The target was a DUF6023 family protein from Streptomyces.

Target sequence: MREALGTETIDDRDPLFVEAGVERVGDGIHARPELAPGAEYEVVVACAGKGRVRLSIGGEPTGRGVRCDGVPTTRRASGSRQAMEIDATGEAGAAGMVGWRVSKVKK

Starting minibinder sequence: MTKEELRQVAIILEVEGPPGDVELLVIFAAKEFTDEDRKEFERLQKRFAKFGFVVTATFKDNRISSIRRVRQ

Predicted starting complex, target first:
Amino acid sequence: MREALGTETIDDRDPLFVEAGVERVGDGIHARPELAPGAEYEVVVACAGKGRVRLSIGGEPTGRGVRCDGVPTTRRASGSRQAMEIDATGEAGAAGMVGWRVSKVKK
Amino acid sequence: MTKEELRQVAIILEVEGPPGDVELLVIFAAKEFTDEDRKEFERLQKRFAKFGFVVTATFKDNRISSIRRVRQ
Repeated sequence: MREALGTETIDDRDPLFVEAGVERVGDGIHARPELAPGAEYEVVVACAGKGRVRLSIGGEPTGRGVRCDGVPTTRRASGSRQAMEIDATGEAGAAGMVGWRVSKVKK
Repeated sequence: MTKEELRQVAIILEVEGPPGDVELLVIFAAKEFTDEDRKEFERLQKRFAKFGFVVTATFKDNRISSIRRVRQ
């Protein structure tokens, strides 16, 4: 008796997902998601390669930026009527790939 | 881009649902964007669209320079 090859369930179950992307560090991240006012969001950024990217969210710098070592940096931010500005710009000598994910936080 | 760099960035792109982000990253990492890669990218775009996602890409020097997936 041949076993079933498994149940293929295509599950559209990330209702919290907003967007994600990947860019080359030389181009940087310049994302402008429109987020619900008053809702909380999680922004995850990771960079792989060499150097560091400067990260700002909502126009505010995020401390020391993100090292290009593959370790994600996570920040919380609130939506507003203005699109959220997510910018990550490579510092001098930085190279590689940088990516981001925006997800809504359940309260 | 090396395999390890792809894997590290893929961690931030992990999503549930129609899983295509890894395939998108494979296309992103290709040394040359072939006609077969274009067909695969378009198929992924259509698959994501069935689940309410818009996938876009920019191209430079016959390679994808960025990929973005956004909920419609």

Every structure and binding outcome here came from computation rather than experiment.

Once p.Val15Leu and p.Phe51Asn were made in the binder in trial 1, the predicted interaction was severely undermined. In the parent, here the starting design, Val15 had rested on target Phe17, and Phe51 on target Ile10 and Asp12. The variant could not be placed reliably, so loss of the aromatic packing was only a possible cause.

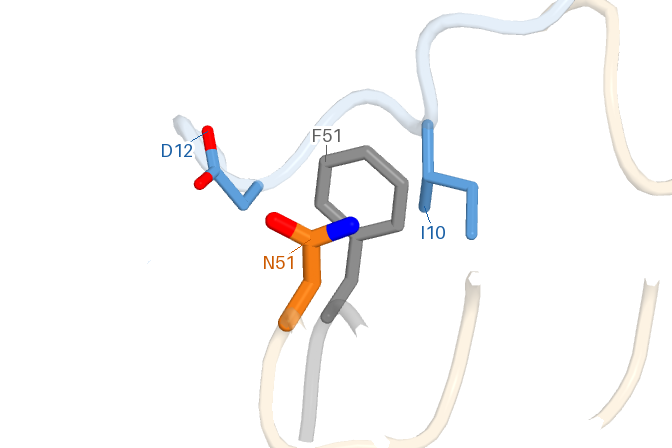
p.Phe51Asn near target Ile10 and Asp12, with the old side chain gray, the new one orange and target residues blue. Here and below, any dashes link polar atoms that lie close in one sampled model; some don't hold up in repeat predictions, and the text doesn't count them.

When the binder took on p.Gln8His and p.Ile64Val in trial 2, its predicted engagement was impaired. Binder Gln8, in helix 1, had touched target Gly70, while the backbone of Ile64, in strand 2, had hydrogen-bonded to target Arg24. No dependable pose emerged to explain the decline.

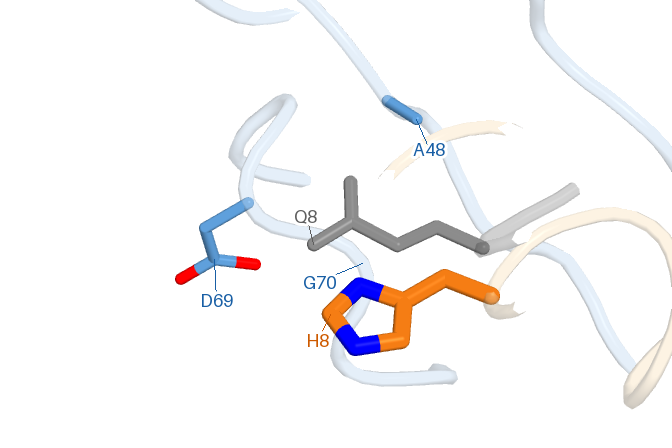
p.Gln8His near target Ala48, Asp69 and Gly70.

Trial 3 paired p.Leu13Tyr with p.Phe28Met: a large predicted impairment. Binder Leu13 had lain against target Ala20 and Gly21, and Phe28 against target Val22, Arg24 and Met97. Tyrosine may have been too bulky, or methionine a poor substitute for the ring, but the variant's placement was too uncertain to tell.

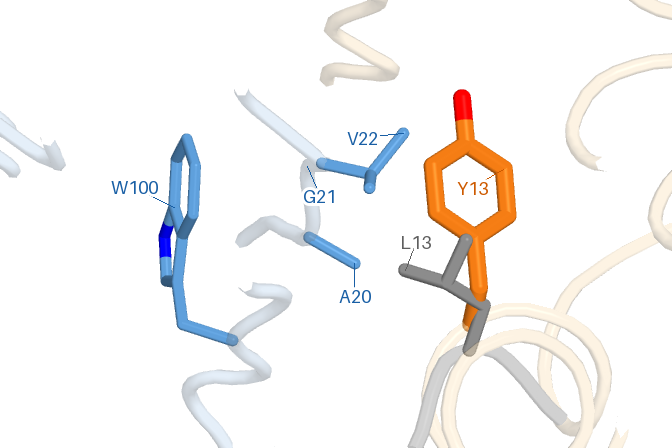
p.Leu13Tyr beside target Ala20, Gly21, Val22 and Trp100.

With p.Glu16Phe and p.Pro18Gly in trial 4, the predicted interaction was greatly strengthened, and this variant became the parent. Binder Glu16 had only grazed target Arg13 and Asp14. In a shifted pose, Phe16 covered target Ala20, Gly21 and Val22, and its backbone hydrogen-bonded to target Arg101. Binder Ile11 also settled onto target Ala48 and Gly70. In the binder's loop, Pro18 had been peripheral and Gly18 made no lasting contact. Small, nonpolar target residues plausibly suited a ring better than a carboxylate, though glycine's flexibility may also have helped.

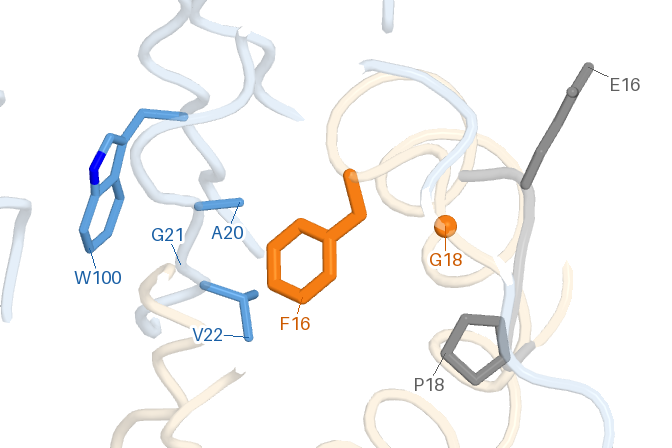
p.Glu16Phe and p.Pro18Gly with target Ala20, Gly21, Val22 and Trp100, the old binder overlaid on the new pose.

When this parent acquired p.Phe16Tyr and p.Arg68Lys in trial 5, modelled engagement fell sharply. Binder Tyr16 hydrogen-bonded to the backbone of target Gly21 and Trp100 but left target Val22. Binder Lys68 still touched target Trp100, yet lacked arginine's salt bridge to target Glu23 and its contacts with target His30 and Ala31. The new hydrogen bonds apparently did not repay these losses.

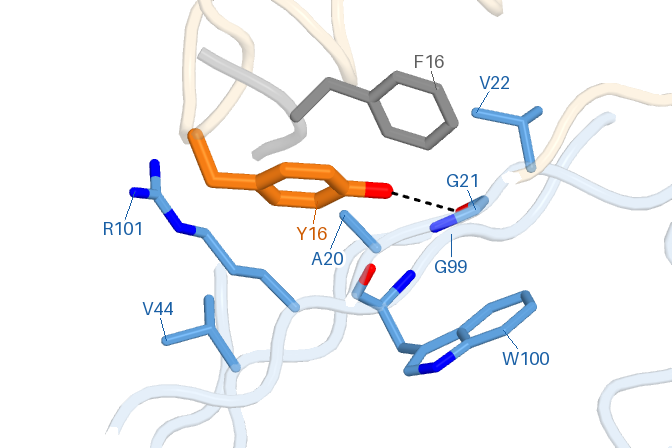
p.Phe16Tyr among target Ala20, Gly21, Val22, Trp100 and Arg101.

Trial 6 brought p.Gly20Glu and p.Arg47Ile: a predicted improvement, and both were carried forward. In binder helix 2, Glu20 reached target Ile10, where glycine had made no stable contact. In helix 3, Arg47 had leaned on target Thr7 and Ile10, whereas Ile47 merely brushed the latter. Glutamate's reach may have helped, but neither mutation was tested alone.

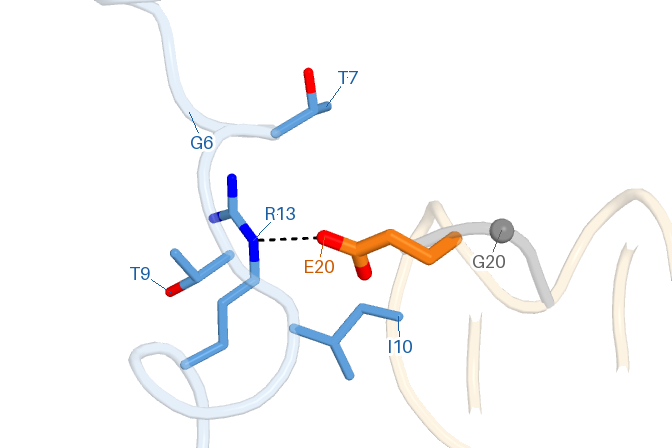
p.Gly20Glu near target Thr7, Ile10 and Arg13.

Once p.Leu13Asn and p.Val15Leu were added in trial 7, the computed interaction was strengthened, giving a new parent. Binder position 13 had no steady partner before or after. Binder Leu15 kept valine's contacts with target Val44, Ala46, Trp100 and Arg101 and took over target Gly99 from binder Ile12, suggesting that the longer side chain filled this hydrophobic patch better.

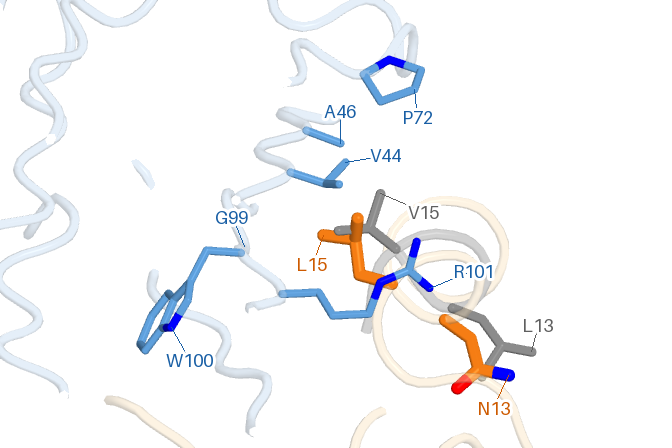
p.Val15Leu and p.Leu13Asn with target Val44, Ala46, Gly99 and Trp100.

When the binder took on p.Leu15Gln and p.Ser66Leu in trial 8, predicted engagement was badly impaired, and no trustworthy pose remained. Glutamine would have brought a polar amide to leucine's hydrophobic patch, while binder Leu66 would have put a greasy group where serine met target Glu23. Either could have hurt.

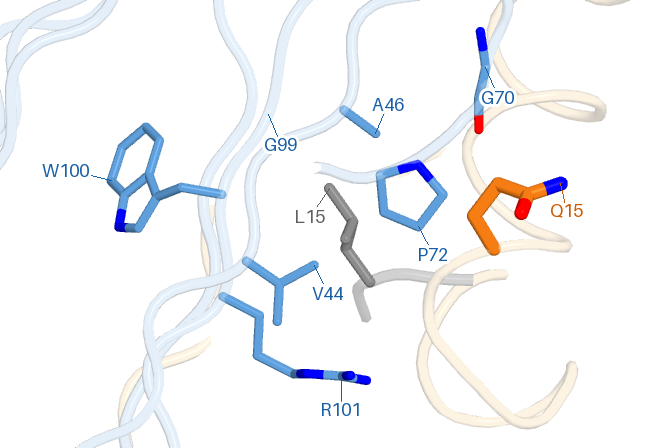
p.Leu15Gln near target Val44, Ala46 and Trp100, the variant overlaid on the parent's pose.

Trial 9 combined p.Gln8Arg and p.Arg68Leu: a predicted wash, so the parent stayed. Binder Arg8 retained glutamine's contacts with target Ala48 and Met97 and added target Gly49. Binder Leu68 gave up the salt bridge to target Glu23 but lay against target Glu19 and Trp100. That bridge seemed dispensable, at least in this pairing.

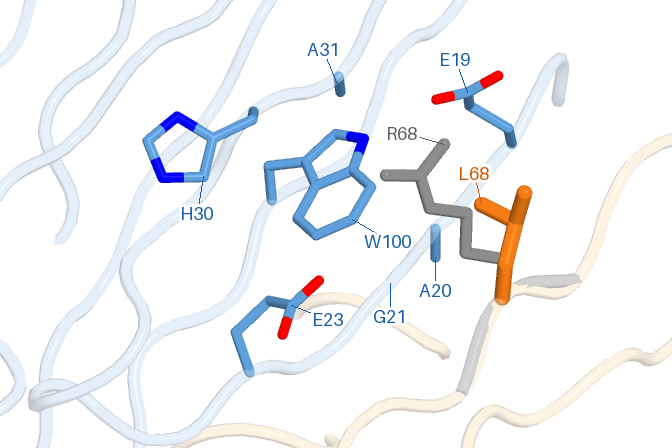
p.Arg68Leu beside target Glu19, Glu23 and Trp100.

With p.Leu25Lys and p.Arg71Glu in trial 10, the modelled interaction was severely undermined. Binder Lys25 hardly reached target Val22, which leucine had packed against. Binder Glu71 kept the backbone pairing with target Val18 but lost arginine's salt bridge to target Asp11 and its hydrogen bonds to the backbone of target Pro15 and Phe17. Both the charge reversal and the lost nonpolar packing were plausible causes.

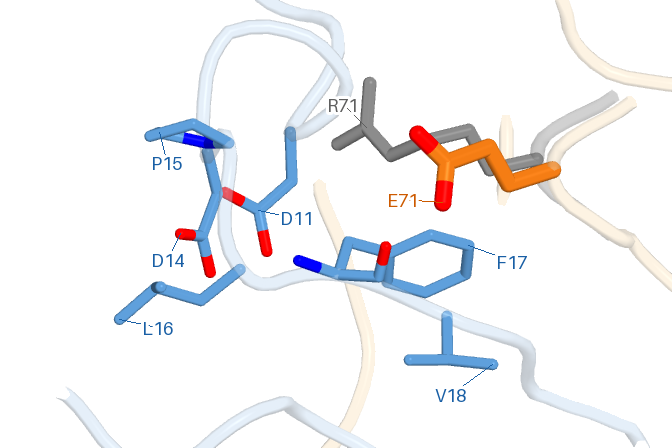
p.Arg71Glu near target Asp11, Pro15, Phe17 and Val18.

When p.Ile67Phe accompanied p.Arg68Leu in trial 11, expected engagement dropped steeply. Binder Phe67 preserved the backbone bond to target Val22 and added packing there, while Leu68 again lost target Glu23. Since trial 9 had tolerated that leucine, suspicion fell on the ring replacing a strand-favoring isoleucine, although p.Gln8Arg might have compensated earlier.

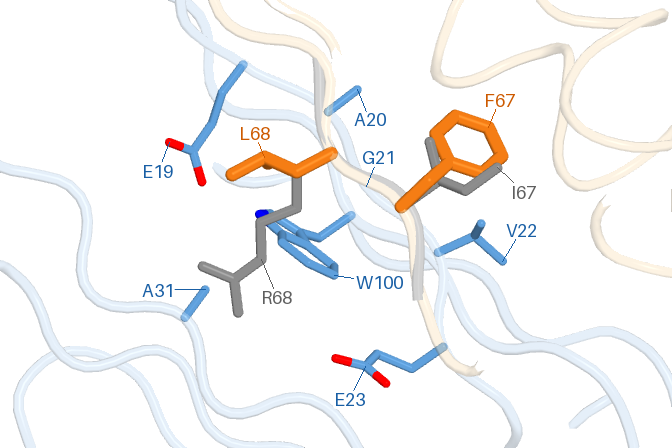
p.Arg68Leu and p.Ile67Phe with target Glu19, Val22, Glu23 and Trp100.

Trial 12 introduced p.Ser65Lys and p.Val70Ala: about even in the predictions, and neither was kept. Binder Lys65 formed a salt bridge with target Glu23 and touched target Asp27, both of which serine had only skimmed. Binder Ala70 lost most of valine's contact with target Glu19. Gain and loss may have cancelled.

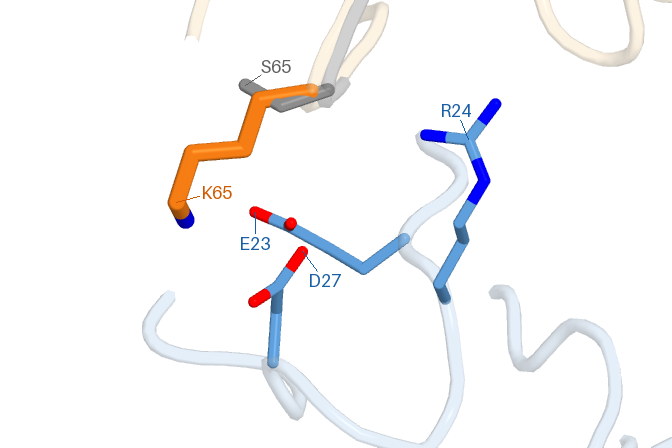
p.Ser65Lys beside target Glu23, Arg24 and Asp27.

Once p.Gln8Leu and p.Phe51Asp were made in trial 13, the predicted interaction was greatly weakened. Binder Leu8 held target Met97 but lost target Ala48. Binder Phe51 had covered target Thr7 and Glu8, whereas Asp51 found no stable partner, perhaps because a short carboxylate suited that acidic helix poorly.

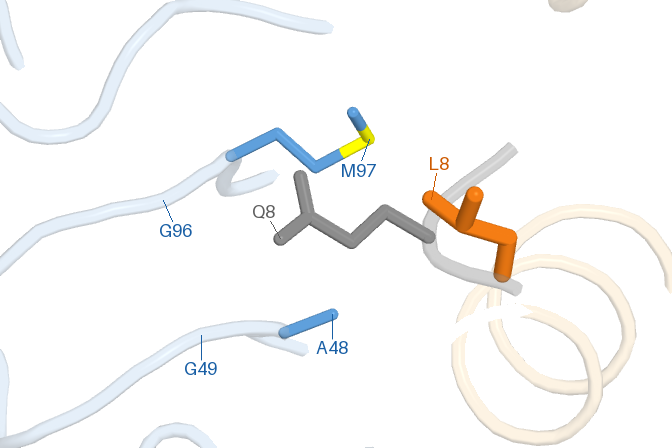
p.Gln8Leu near target Ala48, Gly49, Gly96 and Met97.

When the binder took on p.Ile12Leu and p.Phe16His in trial 14, computed engagement was heavily impaired. Binder Leu12 kept target Met97 but traded target Val22 and Val98 for Ala46. Binder His16 retained phenylalanine's partners and added a hydrogen bond to the backbone of target Gly21. As with tyrosine, burying a more polar ring may have been costly, though the effect was not isolated.

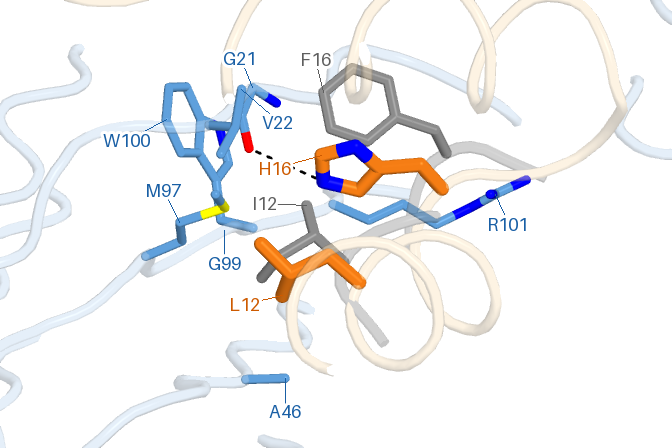
p.Phe16His and p.Ile12Leu with target Gly21, Val22, Ala46 and Met97.

Trial 15 joined p.Leu15Val to p.Arg69Val: a large predicted impairment. Binder Val69 kept arginine's contacts with target Phe17 and Ala20. The pose shifted, however, leaving binder Val15 on target Pro72 while binder Phe16 moved onto target Val44 and Ala46. Valine had occupied that patch in an earlier parent, so its size alone did not explain the shift.

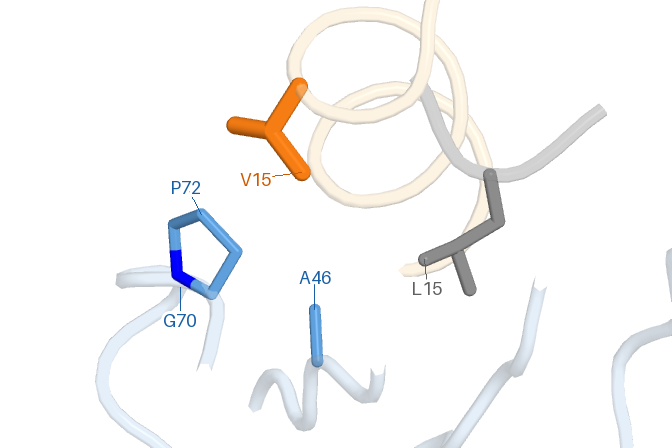
p.Leu15Val near target Ala46, Gly70 and Pro72, the old binder overlaid on the new pose.

With p.Leu15Glu and p.Ser66Thr in trial 16, the modelled interaction was undermined. Binder Glu15 left the hydrophobic patch for target Pro72 and a salt bridge with target Arg101, and binder Thr66 added a hydrogen bond to target Glu23. These polar gains seemingly fell short of replacing leucine's packing.

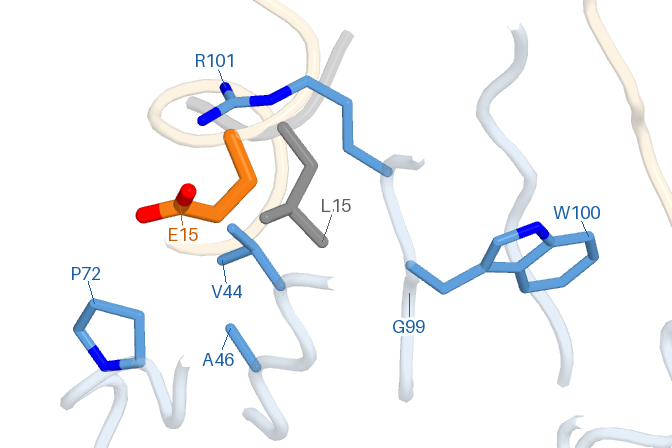
p.Leu15Glu among target Val44, Ala46, Pro72 and Arg101.

When the binder acquired p.Glu5Ile and p.Ile67Asn in trial 17, predicted engagement fell drastically, with no reliable placement. Binder Glu5 had scarcely met target Met97, whereas Ile67 had paired backbones with target Val22. Asparagine, a poorer strand former, may have unsettled that pairing.

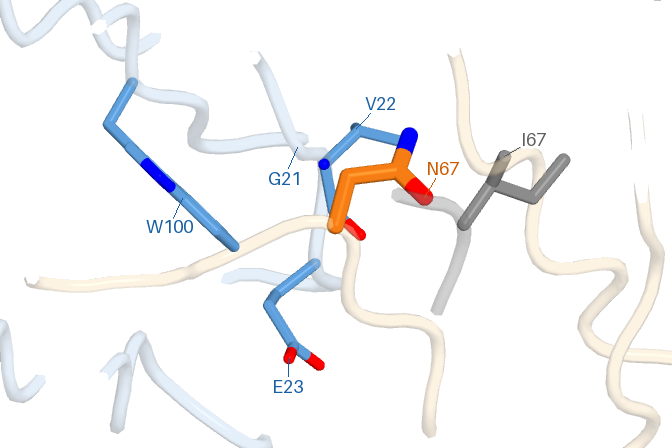
p.Ile67Asn near target Gly21, Val22 and Glu23, the variant overlaid on the parent's pose.

Trial 18 tested p.Leu15Ala with p.Ile47Lys: a severe predicted impairment. Binder Lys47 touched target Thr7, as isoleucine had. Binder Ala15 reached only target Pro72, and binder Phe16 left target Ala20 and Gly21 for the vacated patch. The ring apparently could not cover both sites.

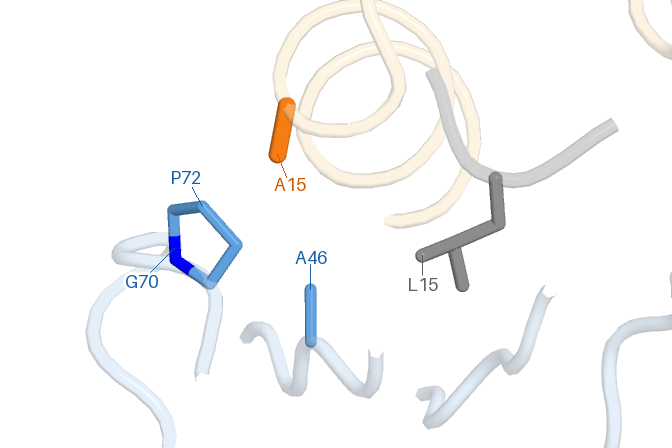
p.Leu15Ala near target Ala46, Gly70 and Pro72, the old binder overlaid on the new pose.

The best design was that of trial 7, predicted to engage far better than the start. It carried p.Leu13Asn, p.Val15Leu, p.Glu16Phe, p.Pro18Gly, p.Gly20Glu and p.Arg47Ile.

Final sequence: MTKEELRQVAIINELFGGPEDVELLVIFAAKEFTDEDRKEFERLQKIFAKFGFVVTATFKDNRISSIRRVRQ

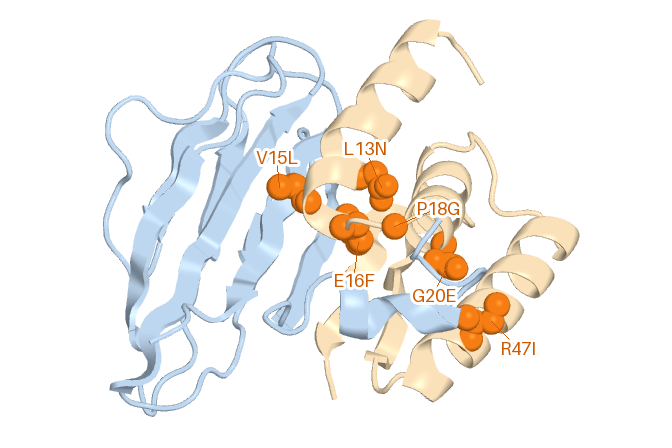
The final complex, with the target pale blue, the binder pale orange and side chains differing from the start as orange spheres.

Although mutations always came in pairs, the predictions overall favored a nonpolar face on binder helix 1: Ile12 on target Val22 and Met97, Leu15 on target Val44, Ala46, Gly99 and Trp100, and Phe16 over target Ala20 to Val22. Binder Leu25 and Phe28 extended that packing around target Val22, while binder Phe51 covered target Thr7 and Glu8.

They also favored an intact strand, with binder Ile67, Arg69 and Arg71 pairing backbones with target Val22, Ala20 and Val18, respectively. Complementary charges joined binder Glu20 to target Arg13, binder Arg71 to target Asp11 and, less critically, binder Arg68 to target Glu23. The models disfavored binders with small or polar residues at 15, polar rings at 16, phenylalanine or asparagine at 67, polar replacements at 51, or an acid at 71.